# A nanobody interface with Spore-associated protein A

The target was Spore-associated protein A from Streptosporangiaceae.

Target sequence: MHTRKLATLLTGAAVAASATMVMGAAPAGAAGPCGSSYNRVGVYAINHKVDGSRTGTLEVYYSSSTGKNCALTYGYGKYANTKSWKGVAISRGDGSGNDSDAGEFTHYAGPVYVSAPNQCIDVQGTVPDWNTRKLNNVHCG

Starting nanobody, numbered sequentially rather than by an antibody scheme: QVQLQESGGGLVQAGGSLRLSCAASGNTDEVDVMGWYRQAPGKEREFVAAIAGGHIKKYADSVKGRFTISRDNAKNTVYLQMNSLKPEDTAVYYCASIDGDYWGQGTQVTVSS

Folding the sequences together gives this model.
């Protein structure tokens, strides 16, 4: 079980204020599925494609020590602790280098990783099934 | 509006292979999740496979390990590689958006024993 309480997002050196603050002084916490050197740089809602209700969260992490981006798809609400089909994918913005994970998971899909020095990534999460959030050419650097 | 056109169906012996193609035209930015359904005579249409973006894939249990879905986003084309075909795979195969707004006309696949 790999869940993170929302309150953890609000502690420390202002992760709640900006995703870019992760590079500064994010407080120490329990290692997440991406690994202890990874700091969260993005948090994106995934919503039901018909009614718009929140179904999940696509999270993006970066580690300066590995030089990699990492992504996870968590369920939200009734999907947070319920086995349901979840997916996550990450690639470089030029379409090269991809990693993906999908299946019947209780808590999250991933981790998935890509090295994208000096370039952007594409990232996508889905839960449940085809309720998806896709971001192109994000987290450049 | 999006138009979907399947191709690649036909007659094949059991154990054989076919590759279906689905070319999308029109406002293709409106569809991210594309897939394949099939309908055998006297049966309801059933899910076969789908792909979100270029990498997140799902398959019906009856086709896992035999069928592979893929996508060439530059050509707006989705493919279904069907290997180790069985007579039970005989059906009209439809390309569709997964939300159901757009459907192709269907292509017949017939697998002889």
């Amino acid at each position: 079980m790999h869940t993170r309480k929302l309150a953890t997002l609000l502690t420390g050196a202002a992760v709640a204020a900006s995703a870019t603050m992760v590079m500064g002084a994010a407080p120490a916490g329990a290692a997440g599925p991406c690994g202890s050197s990874y700091n969260r740089v993005g948090v994106y809602a995934i919503n039901h494609k018909v009614d718009g209700s929140r179904t999940g969260t696509l999270e993006v992490y970066y580690s300066s020590s590995t030089g990699k981006n990492c992504a996870l798809t968590y369920g939200y609400g009734k999907y947070a602790n319920t086995k349901s089909w979840k997916g996550v994918a990450i690639s470089r913005g030029d379409g090269s280098g991809n990693d993906s994970d999908a299946g019947e998971f209780t808590h999250y899909a991933g981790p998935v990783y890509v090295s994208a020095p000096n370039q952007c990534i594409d990232v996508q999460g889905t839960v449940p099934d085809w309720n998806t959030r896709k971001l192109n050419n994000v987290h450049c650097g | 509006q999006v138009q979907l056109q399947e191709s690649g169906g036909g007659l094949v012996q059991a154990g054989g292979s076919l590759r279906l193609s689905c070319a999308a035209s029109g406002n293709t930015d409106e569809v991210d999740v594309m897939g394949w359904y099939r309908q055998a005579p006297g049966k309801e249409r059933e899910f076969v496979a789908a792909i979100a973006g270029g990498h997140i894939k799902k398959y019906a249990d009856s086709v896992k390990g035999r069928f592979t879905i893929s996508r060439d986003n530059a050509k707006n084309t989705v493919y279904l590689q069907m290997n180790s075909l069985k007579p039970e795979d005989t059906a009209v195969y439809y390309c569709a958006s997964i939300d159901g707004d757009y459907w192709g006309q269907g292509t017949q696949v017939t697998v002889s024993s």

All structures and binding effects described here are computational predictions that only experiments could confirm.

## The binder loops around target W130

The first design, V33E, was predicted to bind much more weakly than the starting nanobody, which remained the incumbent. V33, in the binder's CDR1, had rested against W130, a tryptophan in a target loop. With glutamate there, the complex could not be modelled reliably. A likely reason is that a carboxylate pays heavily to shed its water and gains little from a largely nonpolar indole.

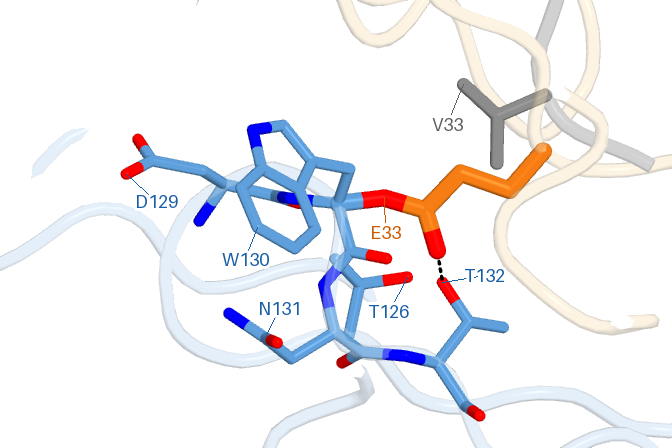
V33E near target T126, D129, W130 and T132, with the old side chain in gray, the new one in orange and target residues in blue. In every panel, a dashed line is a polar contact in that particular model; the description keeps to bonds found in a majority of the models.

D32Y+G53T+K58W+I98V was also expected to hurt badly. In the incumbent, binder D32 hydrogen-bonded to target Q124 and formed a salt bridge with K134, while G53 in CDR2 grazed the same pair. Binder K58 lay against target W85 and W130 and paired with D129, and I98 in CDR3 also touched W130. The variant had no dependable binding mode. Removing both salt bridges is a plausible cause, although the four substitutions could not be judged separately.

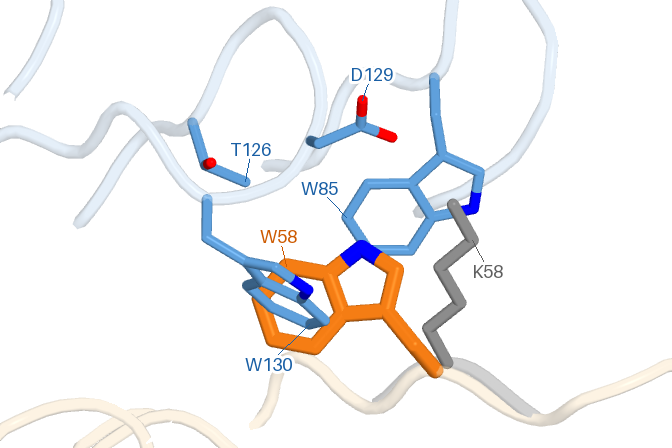
K58W overlaid on the earlier design's pose, beside target W85, T126, D129 and W130.

For V33A+H55W+I98L+G100P, the prediction was again much weaker binding. Binder V33 and I98 had both met target W130, H55 in CDR2 had leaned on target N98, and binder G100 had made no lasting contact. The new arrangement was too uncertain to interpret. Shortening one partner of W130 and reshaping another may have loosened the fit, but the bulky tryptophan or a proline constraining CDR3 could equally have been responsible.

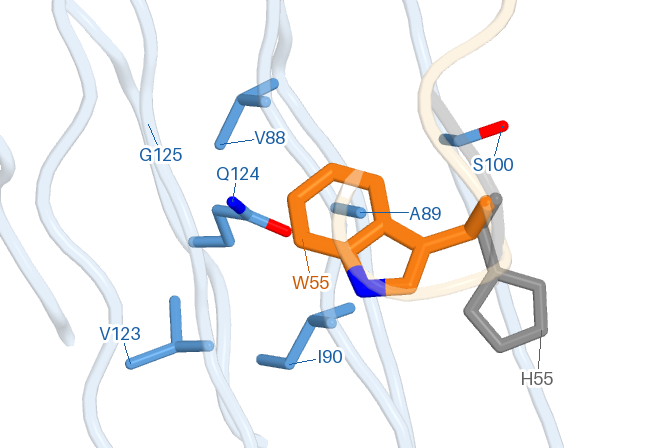
H55W superimposed on the earlier design's pose, near target V88, A89, S100 and Q124.

D32A+V33A+G53N+I56T was expected to hurt severely as well, leaving the starting nanobody in place. Binder I56, in CDR2, had covered a patch of the target's strands formed by W85, G87, V88, A89, Q124 and T126. Threonine offers that patch less hydrocarbon and a hydroxyl that needs a partner. The alanines removed the charge of binder D32 and trimmed V33, while asparagine added bulk near target Q124. No trustworthy complex emerged, and any of these changes might have contributed.

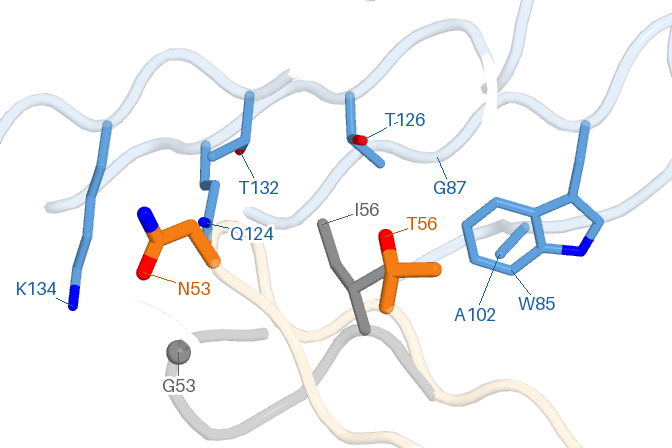
I56T and G53N laid over the earlier design's pose, with target W85, G87, Q124, T126 and K134.

## The face of the target's strands

H55Y+I98V was predicted to bind much more tightly and became the incumbent. Where histidine had touched only target N98, binder Y55 spread across A89, S91 and N98 and made a backbone hydrogen bond to target S100. Nearby, the backbone of binder G53 gained a hydrogen bond to target Q124. The smaller valine at binder position 98 kept the contact with W130.

The longer aromatic side chain may have suited the shallow surface formed by the target's small alanine and serine, helping CDR2 settle against the strands. The new contacts point toward Y55, but neither substitution was tested alone. Both were carried forward.

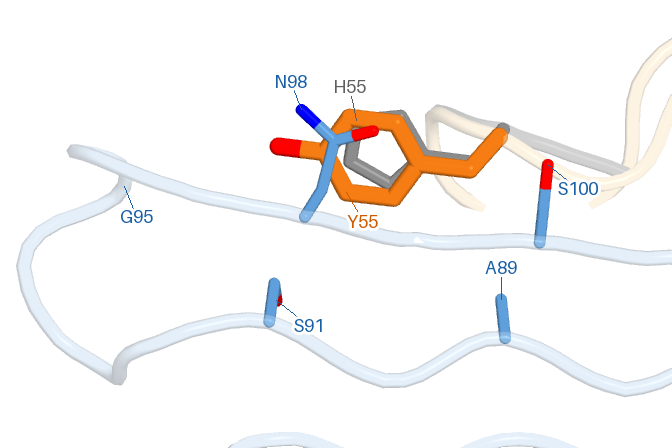
H55Y among target A89, S91, G95, N98 and S100.

On this background, D32Y was predicted to bind far more weakly. Binder D32 still hydrogen-bonded to target Q124 in the incumbent, although its salt bridge with K134 was not evident there. The tyrosine variant could not be placed with confidence. This single change suggests that a short, acidic side chain suited the polar site much better than a large, neutral ring.

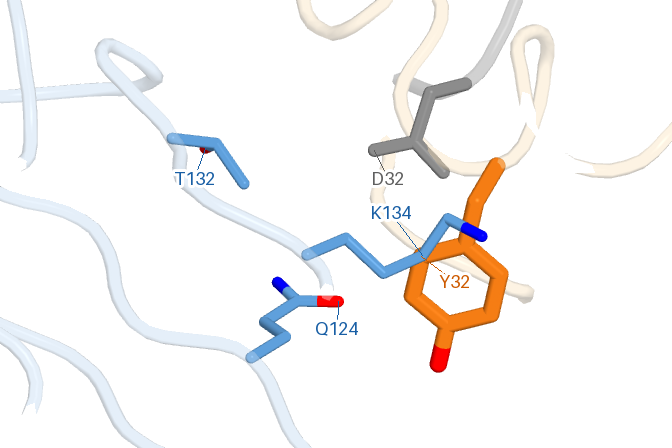
D32Y beside target Q124, T132 and K134.

I56M was expected to hurt greatly. Methionine still reached target G87, V88, A89, Q124 and T126, but it lost isoleucine's contact with W85, and the nanobody shifted on the target. The backbone hydrogen bonds from binder G53 to target Q124 and from binder Y55 to target S100 disappeared, while Y55 found a new one to the backbone of target G95. Hydrophobicity alone was apparently insufficient. The compact, branched isoleucine may have held CDR2 in register in a way that flexible methionine could not.

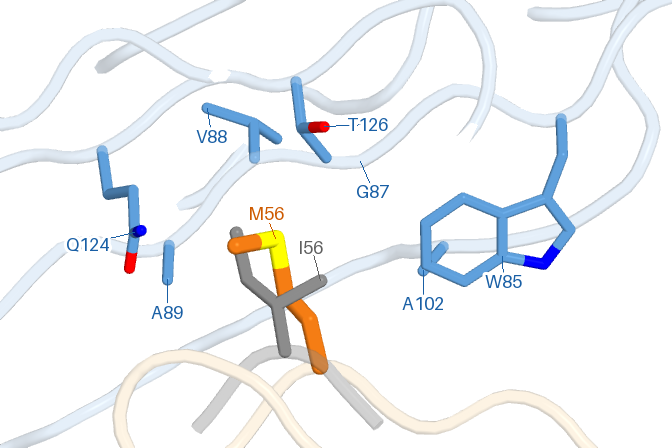
I56M against target W85, G87, V88, A89, Q124 and T126.

## The side chains facing target W85 and Q124

Much weaker binding was also predicted for K58H, which yielded no reliable complex. Binder K58 had done two jobs in CDR2, lying against target W85 and W130 and forming a salt bridge with D129. Lysine suits such a site because its methylene chain can run along aromatic rings while its charged tip reaches an acid. Histidine, shorter and mostly uncharged at neutral pH, probably could not fill both roles.

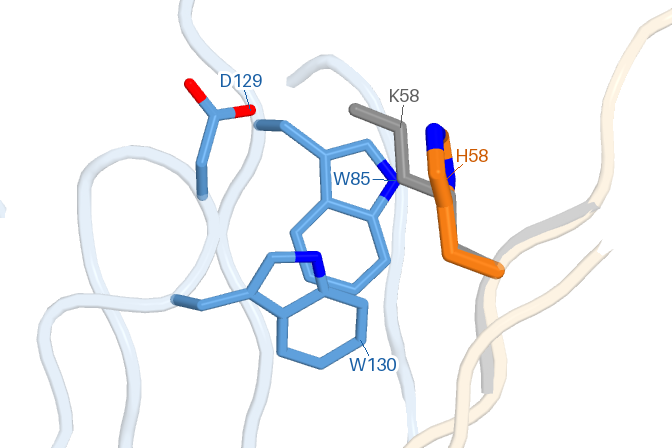
K58H overlaid on the earlier design's pose, with target W85, D129 and W130.

The pair D32Y+G53N was expected to hurt heavily. Both binder positions had hydrogen-bonded to target Q124, G53 through its backbone, and the variant's contacts could not be established. Because D32Y had already been very damaging alone on the same incumbent, this design revealed little about asparagine at position 53.

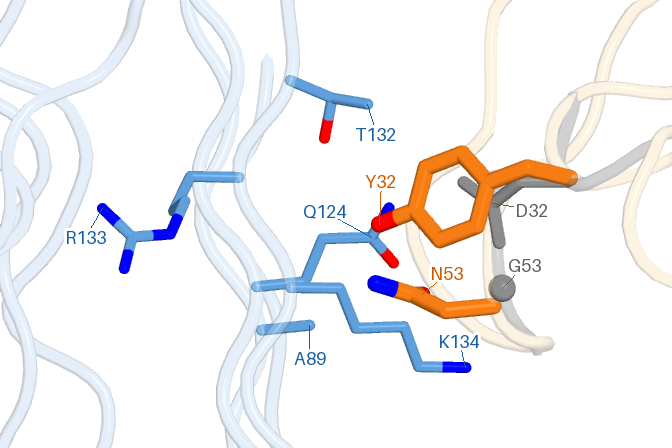
D32Y and G53N superimposed on the earlier design's pose, near target A89, Q124, T132 and K134.

I51V+G53V+Y55T+D99T was predicted to bind far more weakly, with no well-defined placement on the target. Binder I51 and D99 had only brushed target W130 and K49, respectively, whereas G53 and Y55 had helped hold CDR2 against the strands. Threonine could hardly span the surface that tyrosine had covered, and valine restricts a backbone much more than glycine does. Those two changes are the likelier causes, though neither was isolated.

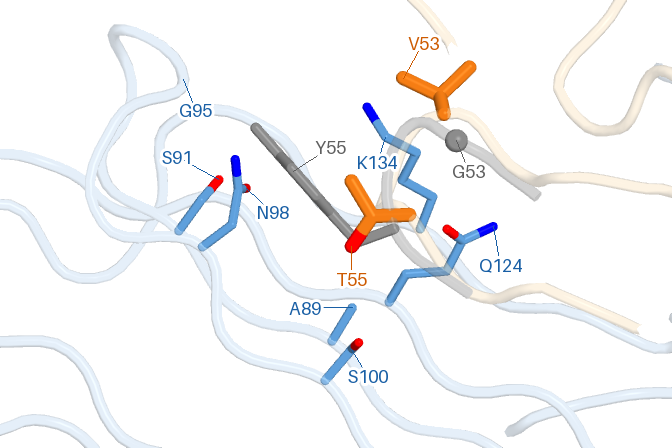
Y55T and G53V with target A89, S91, N98, S100, Q124 and K134.

With I56F, the nanobody was again predicted to bind much more weakly. Isoleucine had fitted over target G87 and its neighbors, including W85, Q124 and T126, but no convincing arrangement was found for phenylalanine. Its broad, rigid ring may have been too large for the space. Together with I56M, the result suggests that this site selected for shape as well as nonpolar character.

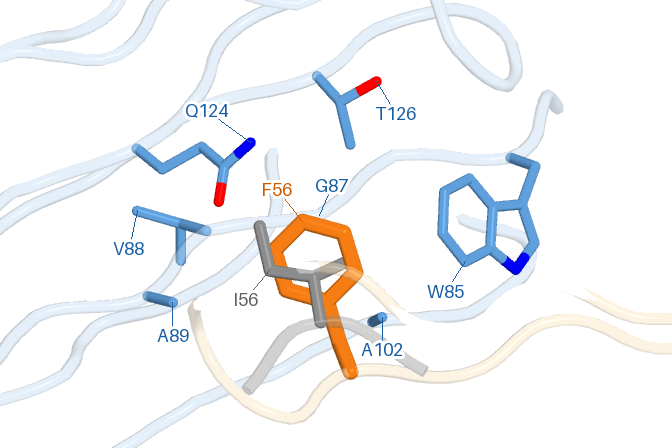
I56F facing target W85, G87, A89, Q124 and T126.

## The W130 loop and its neighboring strands

V33I was expected to help, and it joined H55Y+I98V in a new incumbent. Like valine, binder I33 rested on target W130, but the contacts of CDR2 adjusted. Binder I56 added target G125 and W130, the backbone hydrogen bond to target Q124 passed from binder G53 to G54, and binder Y55 lost touch with target A89. The extra carbon may have filled space beside the indole and slightly reseated the loops. A preference for nonpolar packing here would also fit the result for V33E.

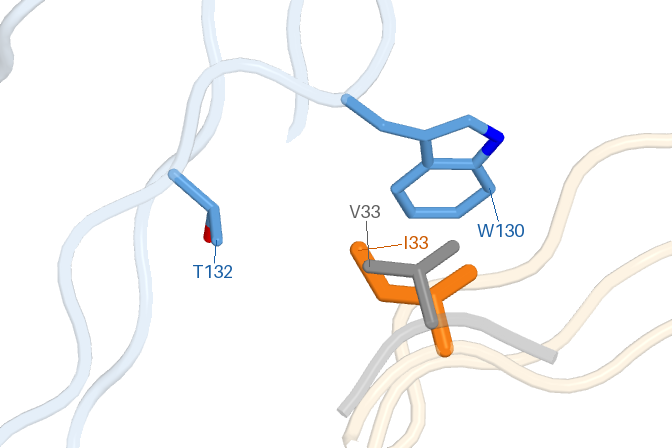
V33I next to target W130 and T132.

D32H+K58Q was predicted to bind much more weakly than this incumbent. It replaced both the binder's aspartate that bonded to target Q124 and its lysine that spanned target W85, W130 and D129, and the resulting complex was poorly defined. Histidine and glutamine can form hydrogen bonds, but neither preserves the charge it replaced. The outcome agreed with earlier losses at both positions without showing which mattered more.

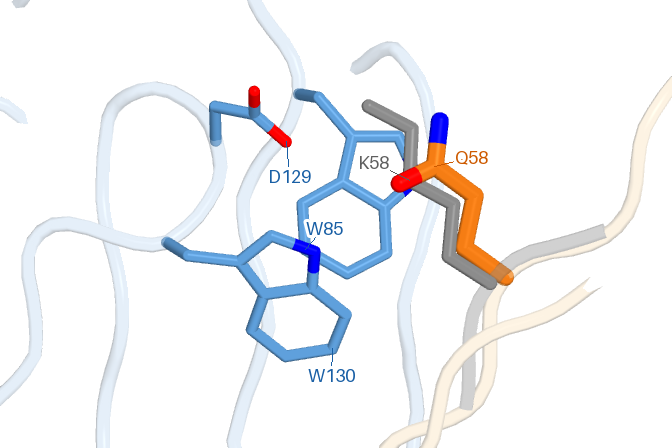
K58Q laid over the earlier design's pose, beside target W85, D129 and W130.

The single substitution Y55Q was likewise expected to hurt a great deal. In this incumbent, binder Y55 lay against target G95 and N98 and kept its backbone hydrogen bond to S100. Glutamine could in principle make the same backbone bond, yet it gave no credible binding geometry. The flat aromatic ring therefore seemed important, perhaps because its packing held the backbone in position.

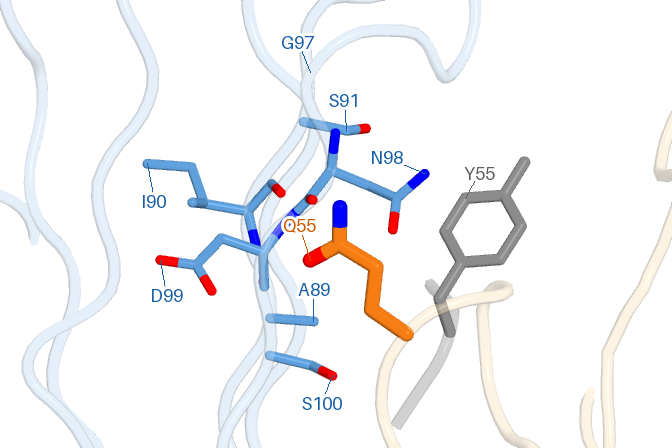
Y55Q near target A89, S91, N98 and S100.

A52I+G54N+V98I+G100H was predicted to bind more tightly and replaced the incumbent. In CDR2, binder A52 had touched only target W130, whereas I52 reached W85, T126, W130 and T132. Binder N54 lost the backbone bond that glycine had made to target Q124, and neither it nor binder H100 held a persistent contact. Binder position 98 returned to its original isoleucine, still against W130.

Elsewhere, the binder's framework residue F47 joined the packing on target W130 and binder Y55 regained target A89, while binder I56 gave up target G125 and W130. Better filling of the space beside the two tryptophans by I52 is the most natural explanation, but the gain could be assigned only to the four substitutions together.

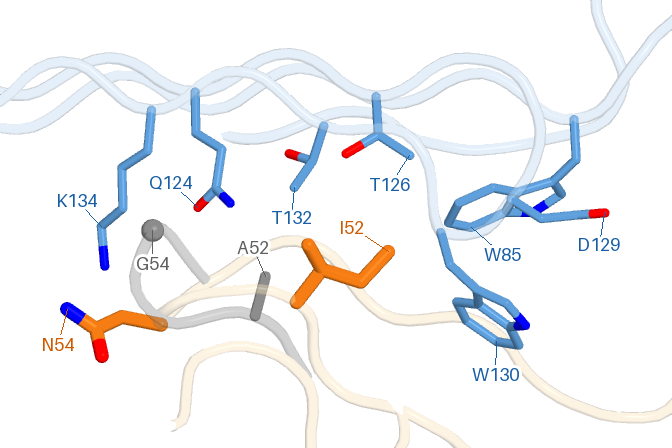
A52I and G54N with target W85, Q124, T126, W130 and T132.

## The interface as a whole

This last design was the best overall. It carried V33I+A52I+G54N+H55Y+G100H, had a confidently modelled interface, and was predicted to bind much more tightly than the starting nanobody.

Final sequence: QVQLQESGGGLVQAGGSLRLSCAASGNTDEVDIMGWYRQAPGKEREFVAAIIGNYIKKYADSVKGRFTISRDNAKNTVYLQMNSLKPEDTAVYYCASIDHDYWGQGTQVTVSS

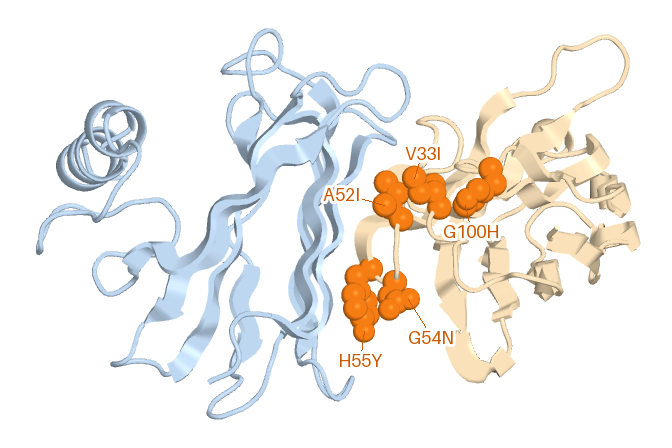
The whole final complex, with the target in pale blue, the binder in pale orange and the side chains that differ from the start as orange spheres.

The predictions favored a nonpolar enclosure for target W130, built from binder I33, F47, A50, I52 and I98. Isoleucine was preferred to valine at position 33 and was part of a favorable combination at 52, while position 98 kept its contact with either residue. On the target's strands, they favored the branched shape of isoleucine at binder position 56 and the aromatic ring of tyrosine at 55. Complementary charges completed the final interface, with binder D32 engaging target Q124 and K134, and binder K58 lying along target W85 and W130 to reach D129.

The clearest changes to avoid, each predicted to weaken binding greatly on its own, were glutamate at binder position 33, tyrosine at 32, glutamine at 55, methionine or phenylalanine at 56, and histidine at 58. Keeping glycine at 53 also appeared prudent, although it was only ever replaced alongside other residues. Overall, the predictions favored modest additions of hydrocarbon around target W130, with binder D32, Y55, I56 and K58 left in place.